A tryptophan flanked by alanines is the bulkiest residue of this site on the high-potential iron-sulfur protein from Comamonadaceae. Loops form most of the site, with a helical stretch alongside. The binder is a nanobody. All structures and binding outcomes here are computed, with none measured in the lab.

Target sequence: MVDEKEPQAVTLSYVSDASRVDKTKFPAYAAGSRCSTCALYQGAPSDASGPCPLFQGKRVAASGWCSAWAKKA

Starting nanobody: QVQLQESGGGLVQPGGSLRLSCAASGSISHDDYEGWYRQDPGKGRELVALIKDHGKPIYAGSVKGRFTISRDNAKNTVYLEMSSLKPEDTAVYYCNAIYPYGYDNYLDFWGQGTQVTVSS

Folding the sequences together gives this model.
């Protein structure tokens, strides 16, 4: 599991729960933006966590978010 | 298929500037993630800057305000403009591209690296 305090997580502003996104820093954040809806997320729809290539395959929380989030096509 | 070629590294004095280039060979026109990482000897790779199509660039705190990532879509090239360079910026710099494609898939490409040395 990715630790929110590790350097890459800090750079990407990763949080394990999207409810903790700093909306003053990220005013464009919209509800529904989470790892499980991200283009890069590699977890199954029902999984609590899954691998992410931005973290070299380490697992991110499905309910998490980072500033590199992009809608799954 | 896709090959990434870095250039622009070298030796500079502290306070100097360099521009790194990462040219991609092959056709890439979808939402993708492109970035620069750096690696000191004996340490892991550190994300320096990341850009995705239509998104704002993301920078490591140690380089924010000094480095700028940009993309020239006509040339299929990503740049890292580095200014106010410090000895701590000495590292091998790698460019990286990640292409999400299809359902729950992606391709991950890395360049060979270019040395940046900031020496007094």
């Amino acid at each position: 599991m990715v630790d929110e305090k590790e350097p890459q997580a800090v750079t990407l502003s990763y949080v394990s729960d999207a409810s903790r996104v700093d909306k003053t820093k990220f005013p464009a954040y919209a509800a529904g933006s989470r790892c499980s809806t991200c283009a890069l997320y590699q977890g199954a729809p029902s999984d609590a966590s899954g691998p992410c290539p931005l973290f070299q395959g380490k697992r991110v929380a499905a309910s998490g978010w980072c500033s590199a989030w992009a809608k799954k096509a | 298929q896709v090959q990434l070629q870095e250039s622009g590294g070298g030796l500079v004095q502290p306070g100097g500037s360099l521009r790194l280039s990462c040219a991609a060979s092959g056709s890439i026109s979808h939402d993708d993630y492109e970035g620069w990482y750096r690696q000191d000897p004996g340490k892991g790779r550190e994300l320096v800057a990341l850009i995705k199509d239509h998104g704002k660039p993301i920078y490591a705190g140690s380089v924010k305000g000094r480095f700028t990532i940009s993309r020239d879509n006509a040339k299929n090239t990503v740049y890292l403009e580095m200014s106010s360079l410090k000895p701590e910026d000495t590292a091998v710099y790698y460019c990286n591209a990640i292409y999400p494609y299809g359902y729950d898939n992606y391709l991950d490409f890395w360049g060979q690296g270019t040395q940046v040395t900031v020496s007094s």

Numbering runs sequentially along each chain, without an antibody scheme. Every swap is in the binder, and target residues are marked as such.

## Variant 1

Problem: Up, down or flat: how does D31I+K52A+P100V affect predicted binding?

Solution: Flat, so the starting design stays. In CDR2, A52 loses the lysine's contact with target A70. In CDR3, V100 keeps target L40 but lets go of A39. Position 31 in CDR1 has no lasting contact either way. Framework Y37 gains a hydrogen bond to target Q56, which may offset the losses.

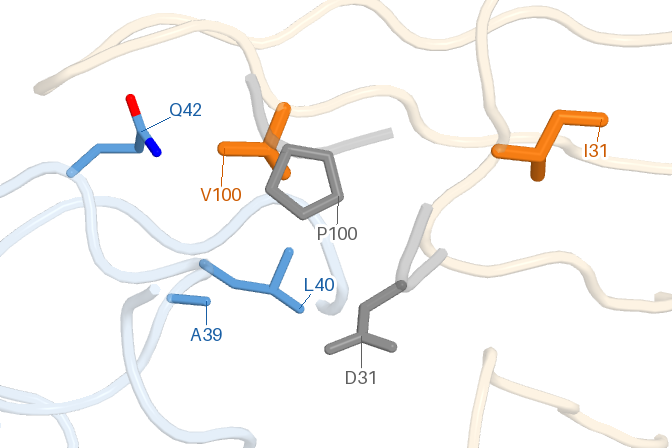
P100V and D31I with target A39, L40 and Q42; old side chains are gray, new ones orange and target residues blue. Throughout, dashed lines are the polar contacts of just the one model drawn; some don't hold up in repeat predictions, and the text doesn't count them.

## Variant 2

Problem: How does I58K+Y106W stack up against the starting design on predicted binding?

Solution: Behind it, and it is dropped. Before the swaps, I58 in CDR2 rests against target T11, L12, S67 and A68, and Y106 in CDR3 against target Q42 and P53. The variant cannot be placed reliably. A charge on a largely nonpolar patch or an oversized ring could be responsible.

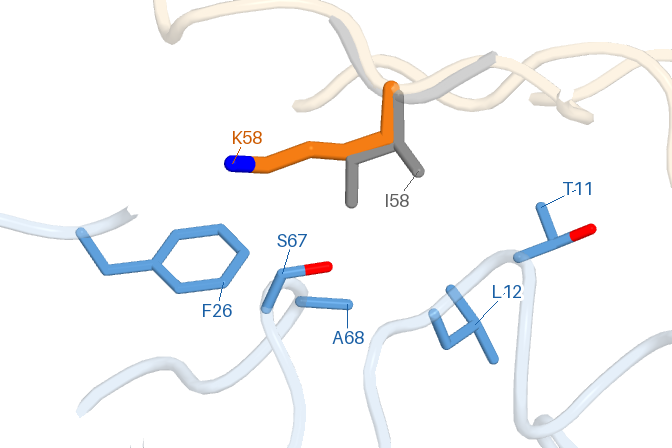
I58K, overlaid on the earlier design's pose, with target T11, L12, S67 and A68.

## Variant 3

Problem: Is P57R+P100M+D104N predicted to make the nanobody a weaker binder?

Solution: No, a stronger one, and all three swaps carry forward. N104 trades the aspartate's salt bridge with target K72 for hydrogen bonds to the target's Y41 backbone and, through its own backbone, to Q42. M100 keeps proline's contacts with target A39 and L40, while position 57 stays clear of the target. Binder K52 also reaches target A68, and binder K56 bonds to the target's S67 backbone. An amide can donate hydrogen bonds as well as accept them, which may suit this loop, but no swap is tested alone.

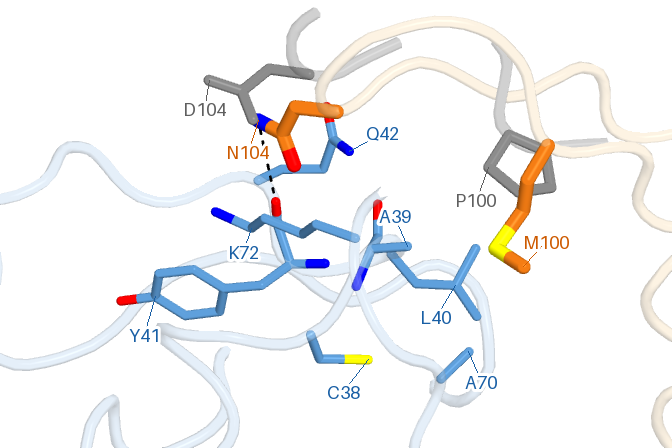
D104N and P100M with target A39, L40, Y41, Q42 and K72.

## Variant 4

Problem: Does K56N+N105W+Y106R send predicted binding up, down or nowhere?

Solution: Down, so Variant 3 remains the best design so far. The shorter N56 loses the bond to target S67, and position 105 has no lasting contact before or after. R106 keeps target Q42, adds L40 and bonds to the A39 backbone, but leaves P53. Binder M100 also loses target L40, and binder N104 its bond to target Q42. The new contacts apparently do not cover these losses.

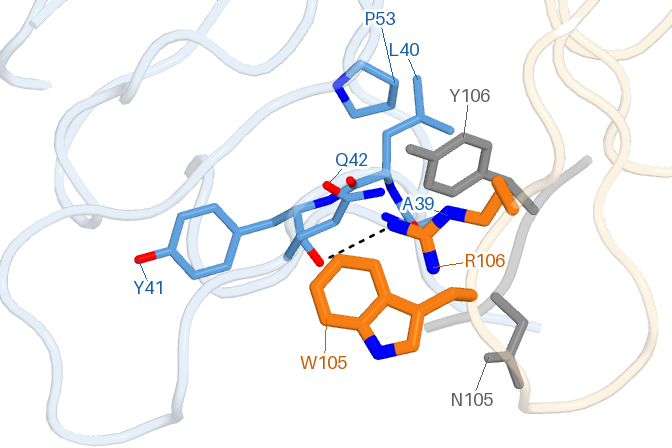
Y106R and N105W with target A39, L40, Q42 and P53.

## Variant 5

Problem: Where does Y106K stand against the best design so far on predicted binding?

Solution: Behind it, so tyrosine stays. Lysine still reaches target P53 but loses Q42, as does binder N104, although binder Y33 picks up target A70. A flexible chain probably cannot replace a flat ring that covers both the proline and the glutamine.

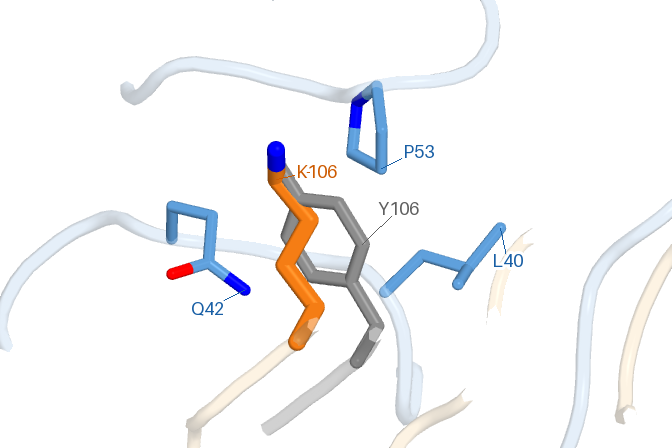
Y106K with target L40, Q42 and P53.

## Variant 6

Problem: Does E34R+I58M weaken predicted binding?

Solution: No, it strengthens it, and both swaps are kept. M58 gives up target T11 but holds L12, S67 and A68. Position 34 in CDR1 reverses its charge with no lasting contact either way. Binder Y37 gains a hydrogen bond to target Q56, while binder K52 loses one to the target's W69 backbone. Flexible, nonpolar methionine may fit the patch better, though R34 could contribute indirectly.

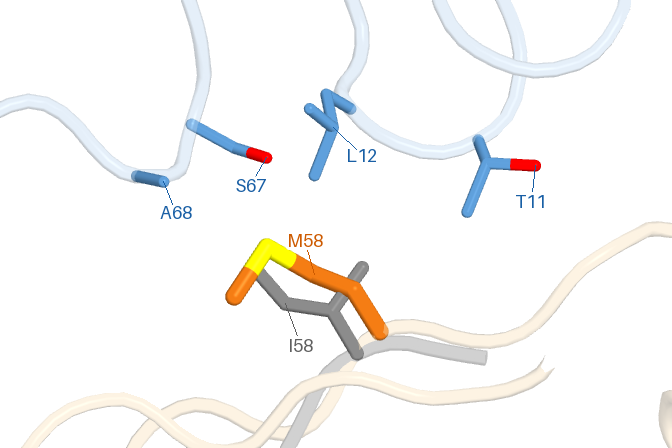
I58M with target T11, L12, S67 and A68.

## Variant 7

Problem: Up, down or flat: what does Y59M do to predicted binding?

Solution: Flat, and Variant 6 stays the best design so far. Tyrosine and methionine at this CDR2 position both only graze target T11, so the ring seems to add little.

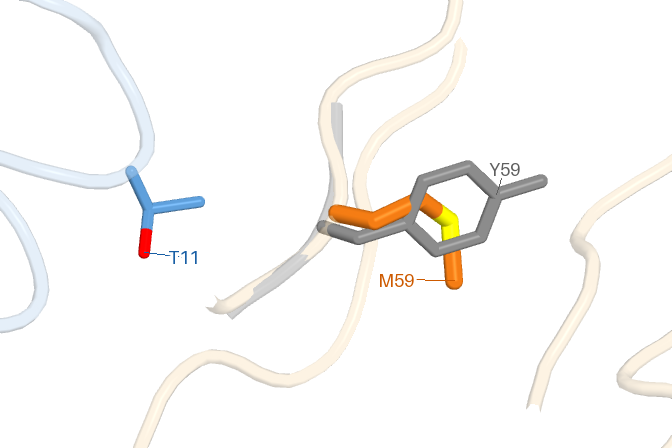
Y59M with target T11.

## Variant 8

Problem: How does Y33G+Y103G+N104S compare with the best design so far on predicted binding?

Solution: Far behind it, and it is discarded. Y33 in CDR1 normally lies against target L40, L54 and A68 and hydrogen-bonds to the A68 backbone. Binder Y103 leans on target K72, and binder N104 bonds to the target's Y41 backbone. With all three cut back, no dependable pose emerges. Losing both rings probably strips away much of the contact surface, but the blame cannot be divided.

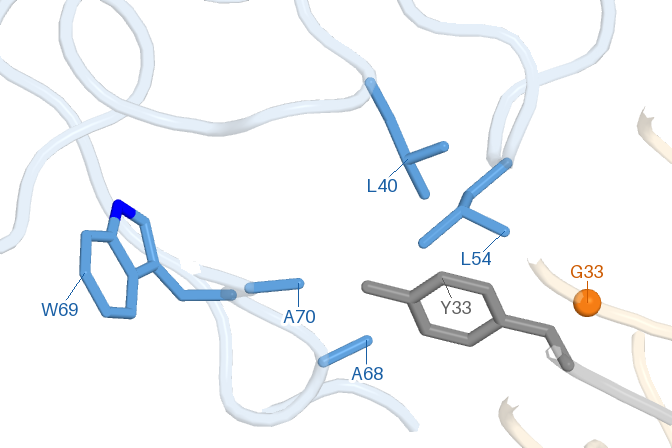
Y33G with target L40, L54, A68, W69 and A70.

## Variant 9

Problem: Is G102E expected to make this a weaker binder?

Solution: No, predicted binding is about the same, and the swap is not kept. Glycine in CDR3 just brushes target A73, and glutamate finds no lasting partner, so its charge probably sits in solvent.

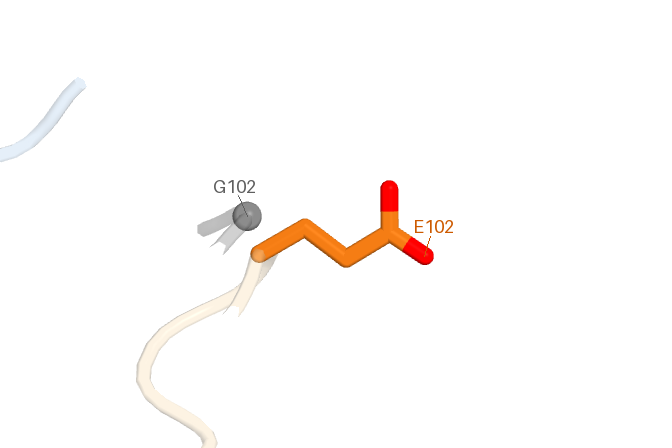
G102E, with no target residue close enough to draw.

## Variant 10

Problem: Is predicted binding up, down or flat with Y106S?

Solution: Down sharply, so tyrosine stays. Serine hydrogen-bonds to target Q42 but loses the ring's packing against Q42 and P53. Binder I98 gains target L54 without rescuing the design. Since lysine also falls short, the broad ring seems to matter more than a polar tip.

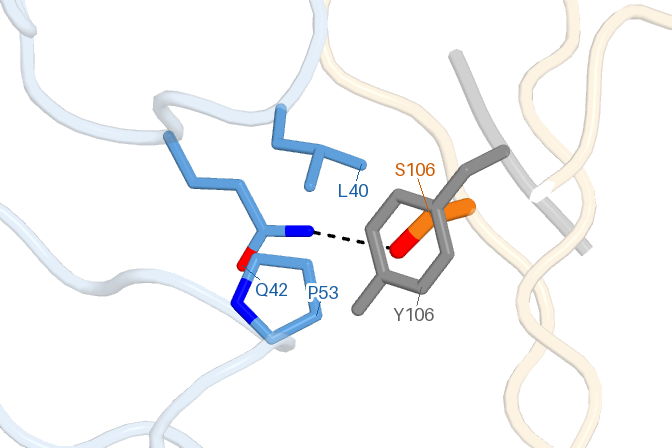
Y106S with target L40, Q42 and P53.

## Variant 11

Problem: How does Y33R+G102M stack up against the best design so far on predicted binding?

Solution: Far behind it, and neither swap is kept. The model cannot settle on a pose. Arginine replaces the ring lying on target L40, L54 and A68, where a charge would be poorly accommodated. That is the likelier cause, since position 102 only brushes target A73 and tolerates glutamate, but the swaps are not separated.

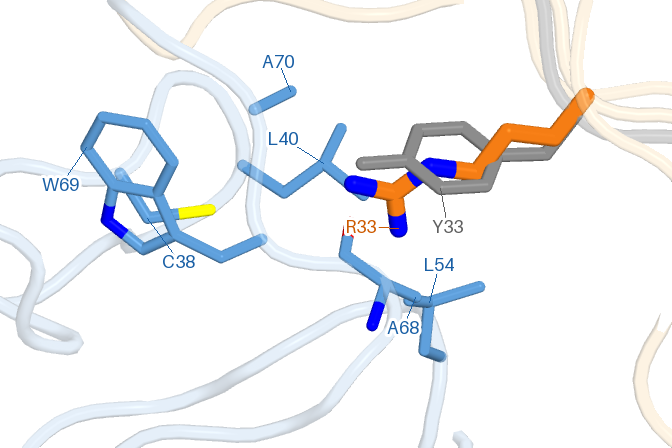
Y33R, overlaid on the earlier design's pose, with target L40, L54 and A68.

## Variant 12

Problem: Does Y59F make for a weaker binder in the prediction?

Solution: No, it is essentially unchanged, and Y59 stays. Phenylalanine skims target T11 just as tyrosine does, so the hydroxyl appears dispensable.

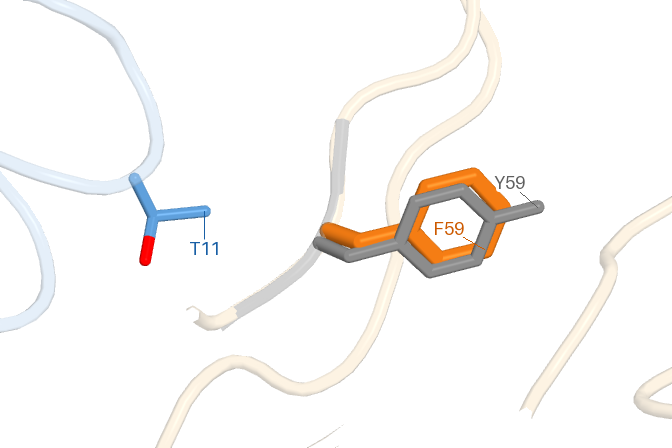
Y59F with target T11.

## Variant 13

Problem: Up, down or flat: how does L50S+Y59K affect predicted binding?

Solution: Down sharply, and the variant is dropped with its pose uncertain. In CDR2, small, polar serine replaces a leucine that meets target L54, which may leave a gap. Position 59 only grazes target T11, but it has tolerated only uncharged replacements so far, so lysine may share the blame.

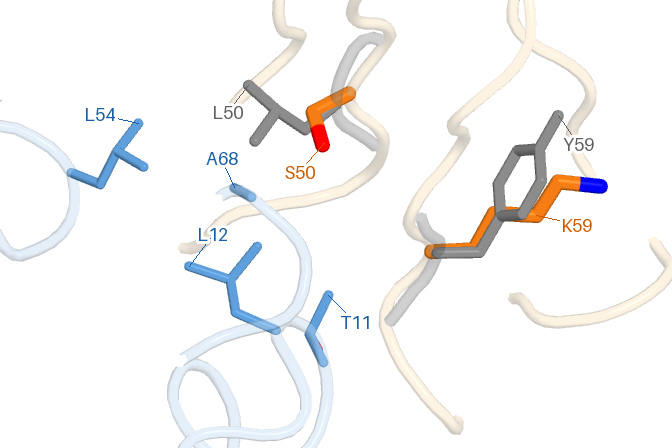
L50S and Y59K, overlaid on the earlier design's pose, with target T11, L12 and L54.

## Variant 14

Problem: Where does Y33V+Y103W+N105D stand against the best design so far on predicted binding?

Solution: Behind it, so nothing carries forward. V33 loses target L40 and A68, including the hydrogen bond, and hardly reaches L54. W103 loses the tyrosine's contact with target K72, while position 105 grazes target A39 either way. Binder K52 regains its bond to the target's W69 backbone. Valine is nonpolar but probably too short to do tyrosine's job, although W103 may also cost something.

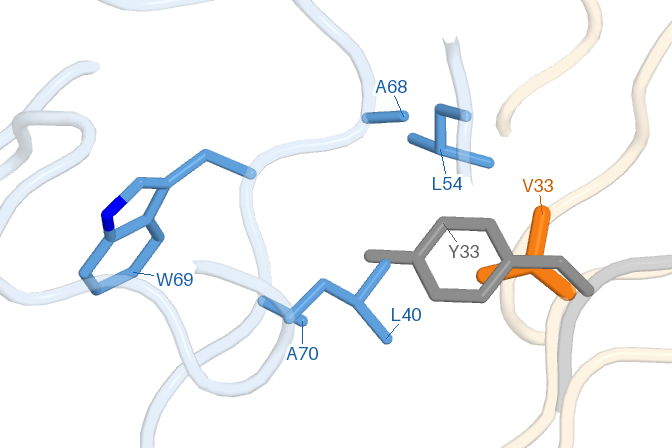
Y33V with target L40, L54 and A68.

## Variant 15

Problem: Is K52L+M58I predicted to weaken binding?

Solution: Yes, and both swaps are rejected. L52 keeps target A68 but loses A70. I58 regains target T11 alongside L12, S67 and A68, yet binder Y37 loses its bond to target Q56. The result fits a preference for methionine at 58, though neither this variant nor Variant 6 isolates it.

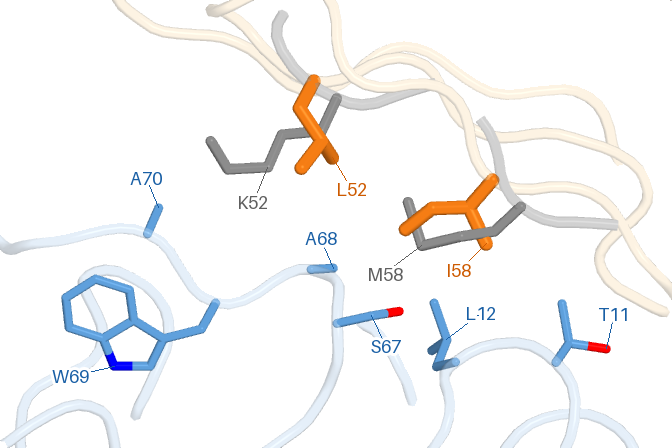
M58I and K52L with target T11, L12, S67, A68 and A70.

## Variant 16

Problem: Does G102P move predicted binding up, down or not at all?

Solution: Up, and the swap is kept. Proline loses glycine's faint touch on target A73 and makes no lasting contact. However, binder N104 gains hydrogen bonds to the backbone of target C38 and A39, while binder L50 loses target L54. Glutamate here makes little difference, so proline's rigidity may be what helps, shaping CDR3 to present N104.

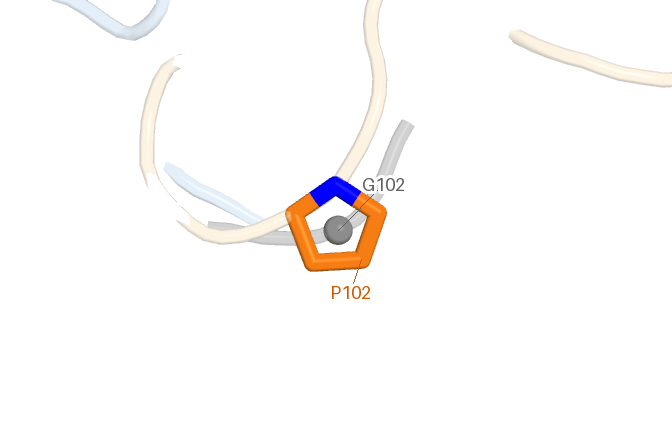
G102P, with no target residue near enough to draw.

## What the target wants

The best design overall is Variant 16, which carries E34R+P57R+I58M+P100M+D104N+G102P. Its modelled interface is confident, and its predicted binding is far better than the start's.

Final sequence: QVQLQESGGGLVQPGGSLRLSCAASGSISHDDYRGWYRQDPGKGRELVALIKDHGKRMYAGSVKGRFTISRDNAKNTVYLEMSSLKPEDTAVYYCNAIYMYPYNNYLDFWGQGTQVTVSS

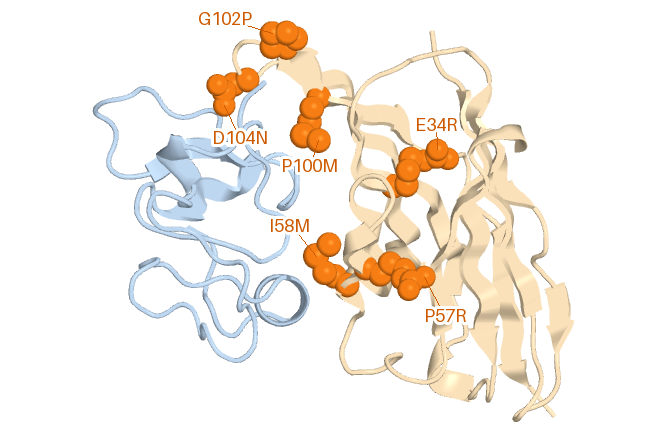
The final complex, with the target pale blue, the binder pale orange and side chains that differ from the start as orange spheres.

The predictions favor tyrosine at binder position 106, spanning target L40, Q42 and P53. They also favor it at 33, covering target L40, L54 and A68, although 33 is only changed alongside other positions.

Nonpolar side chains supply further packing: L47 on the target's Q8, T11 and L12, M58 on its L12, S67 and A68, I98 on its P53, and M100 on its L40 and A70. Binder K52 also rests on target A70.

For polar contacts, the predictions favor an amide at 104 facing the backbone of target C38, A39 and Y41, supported by proline at 102. Binder K56 bonds to the target's S67 backbone, and binder Y37 to target Q56.

Binder position 59 accepts methionine or phenylalanine without benefit. The predictions argue against small or charged replacements at 106 and, less directly, at 33. Lysine at 58 and the pairing L50S+Y59K are also best avoided on this evidence.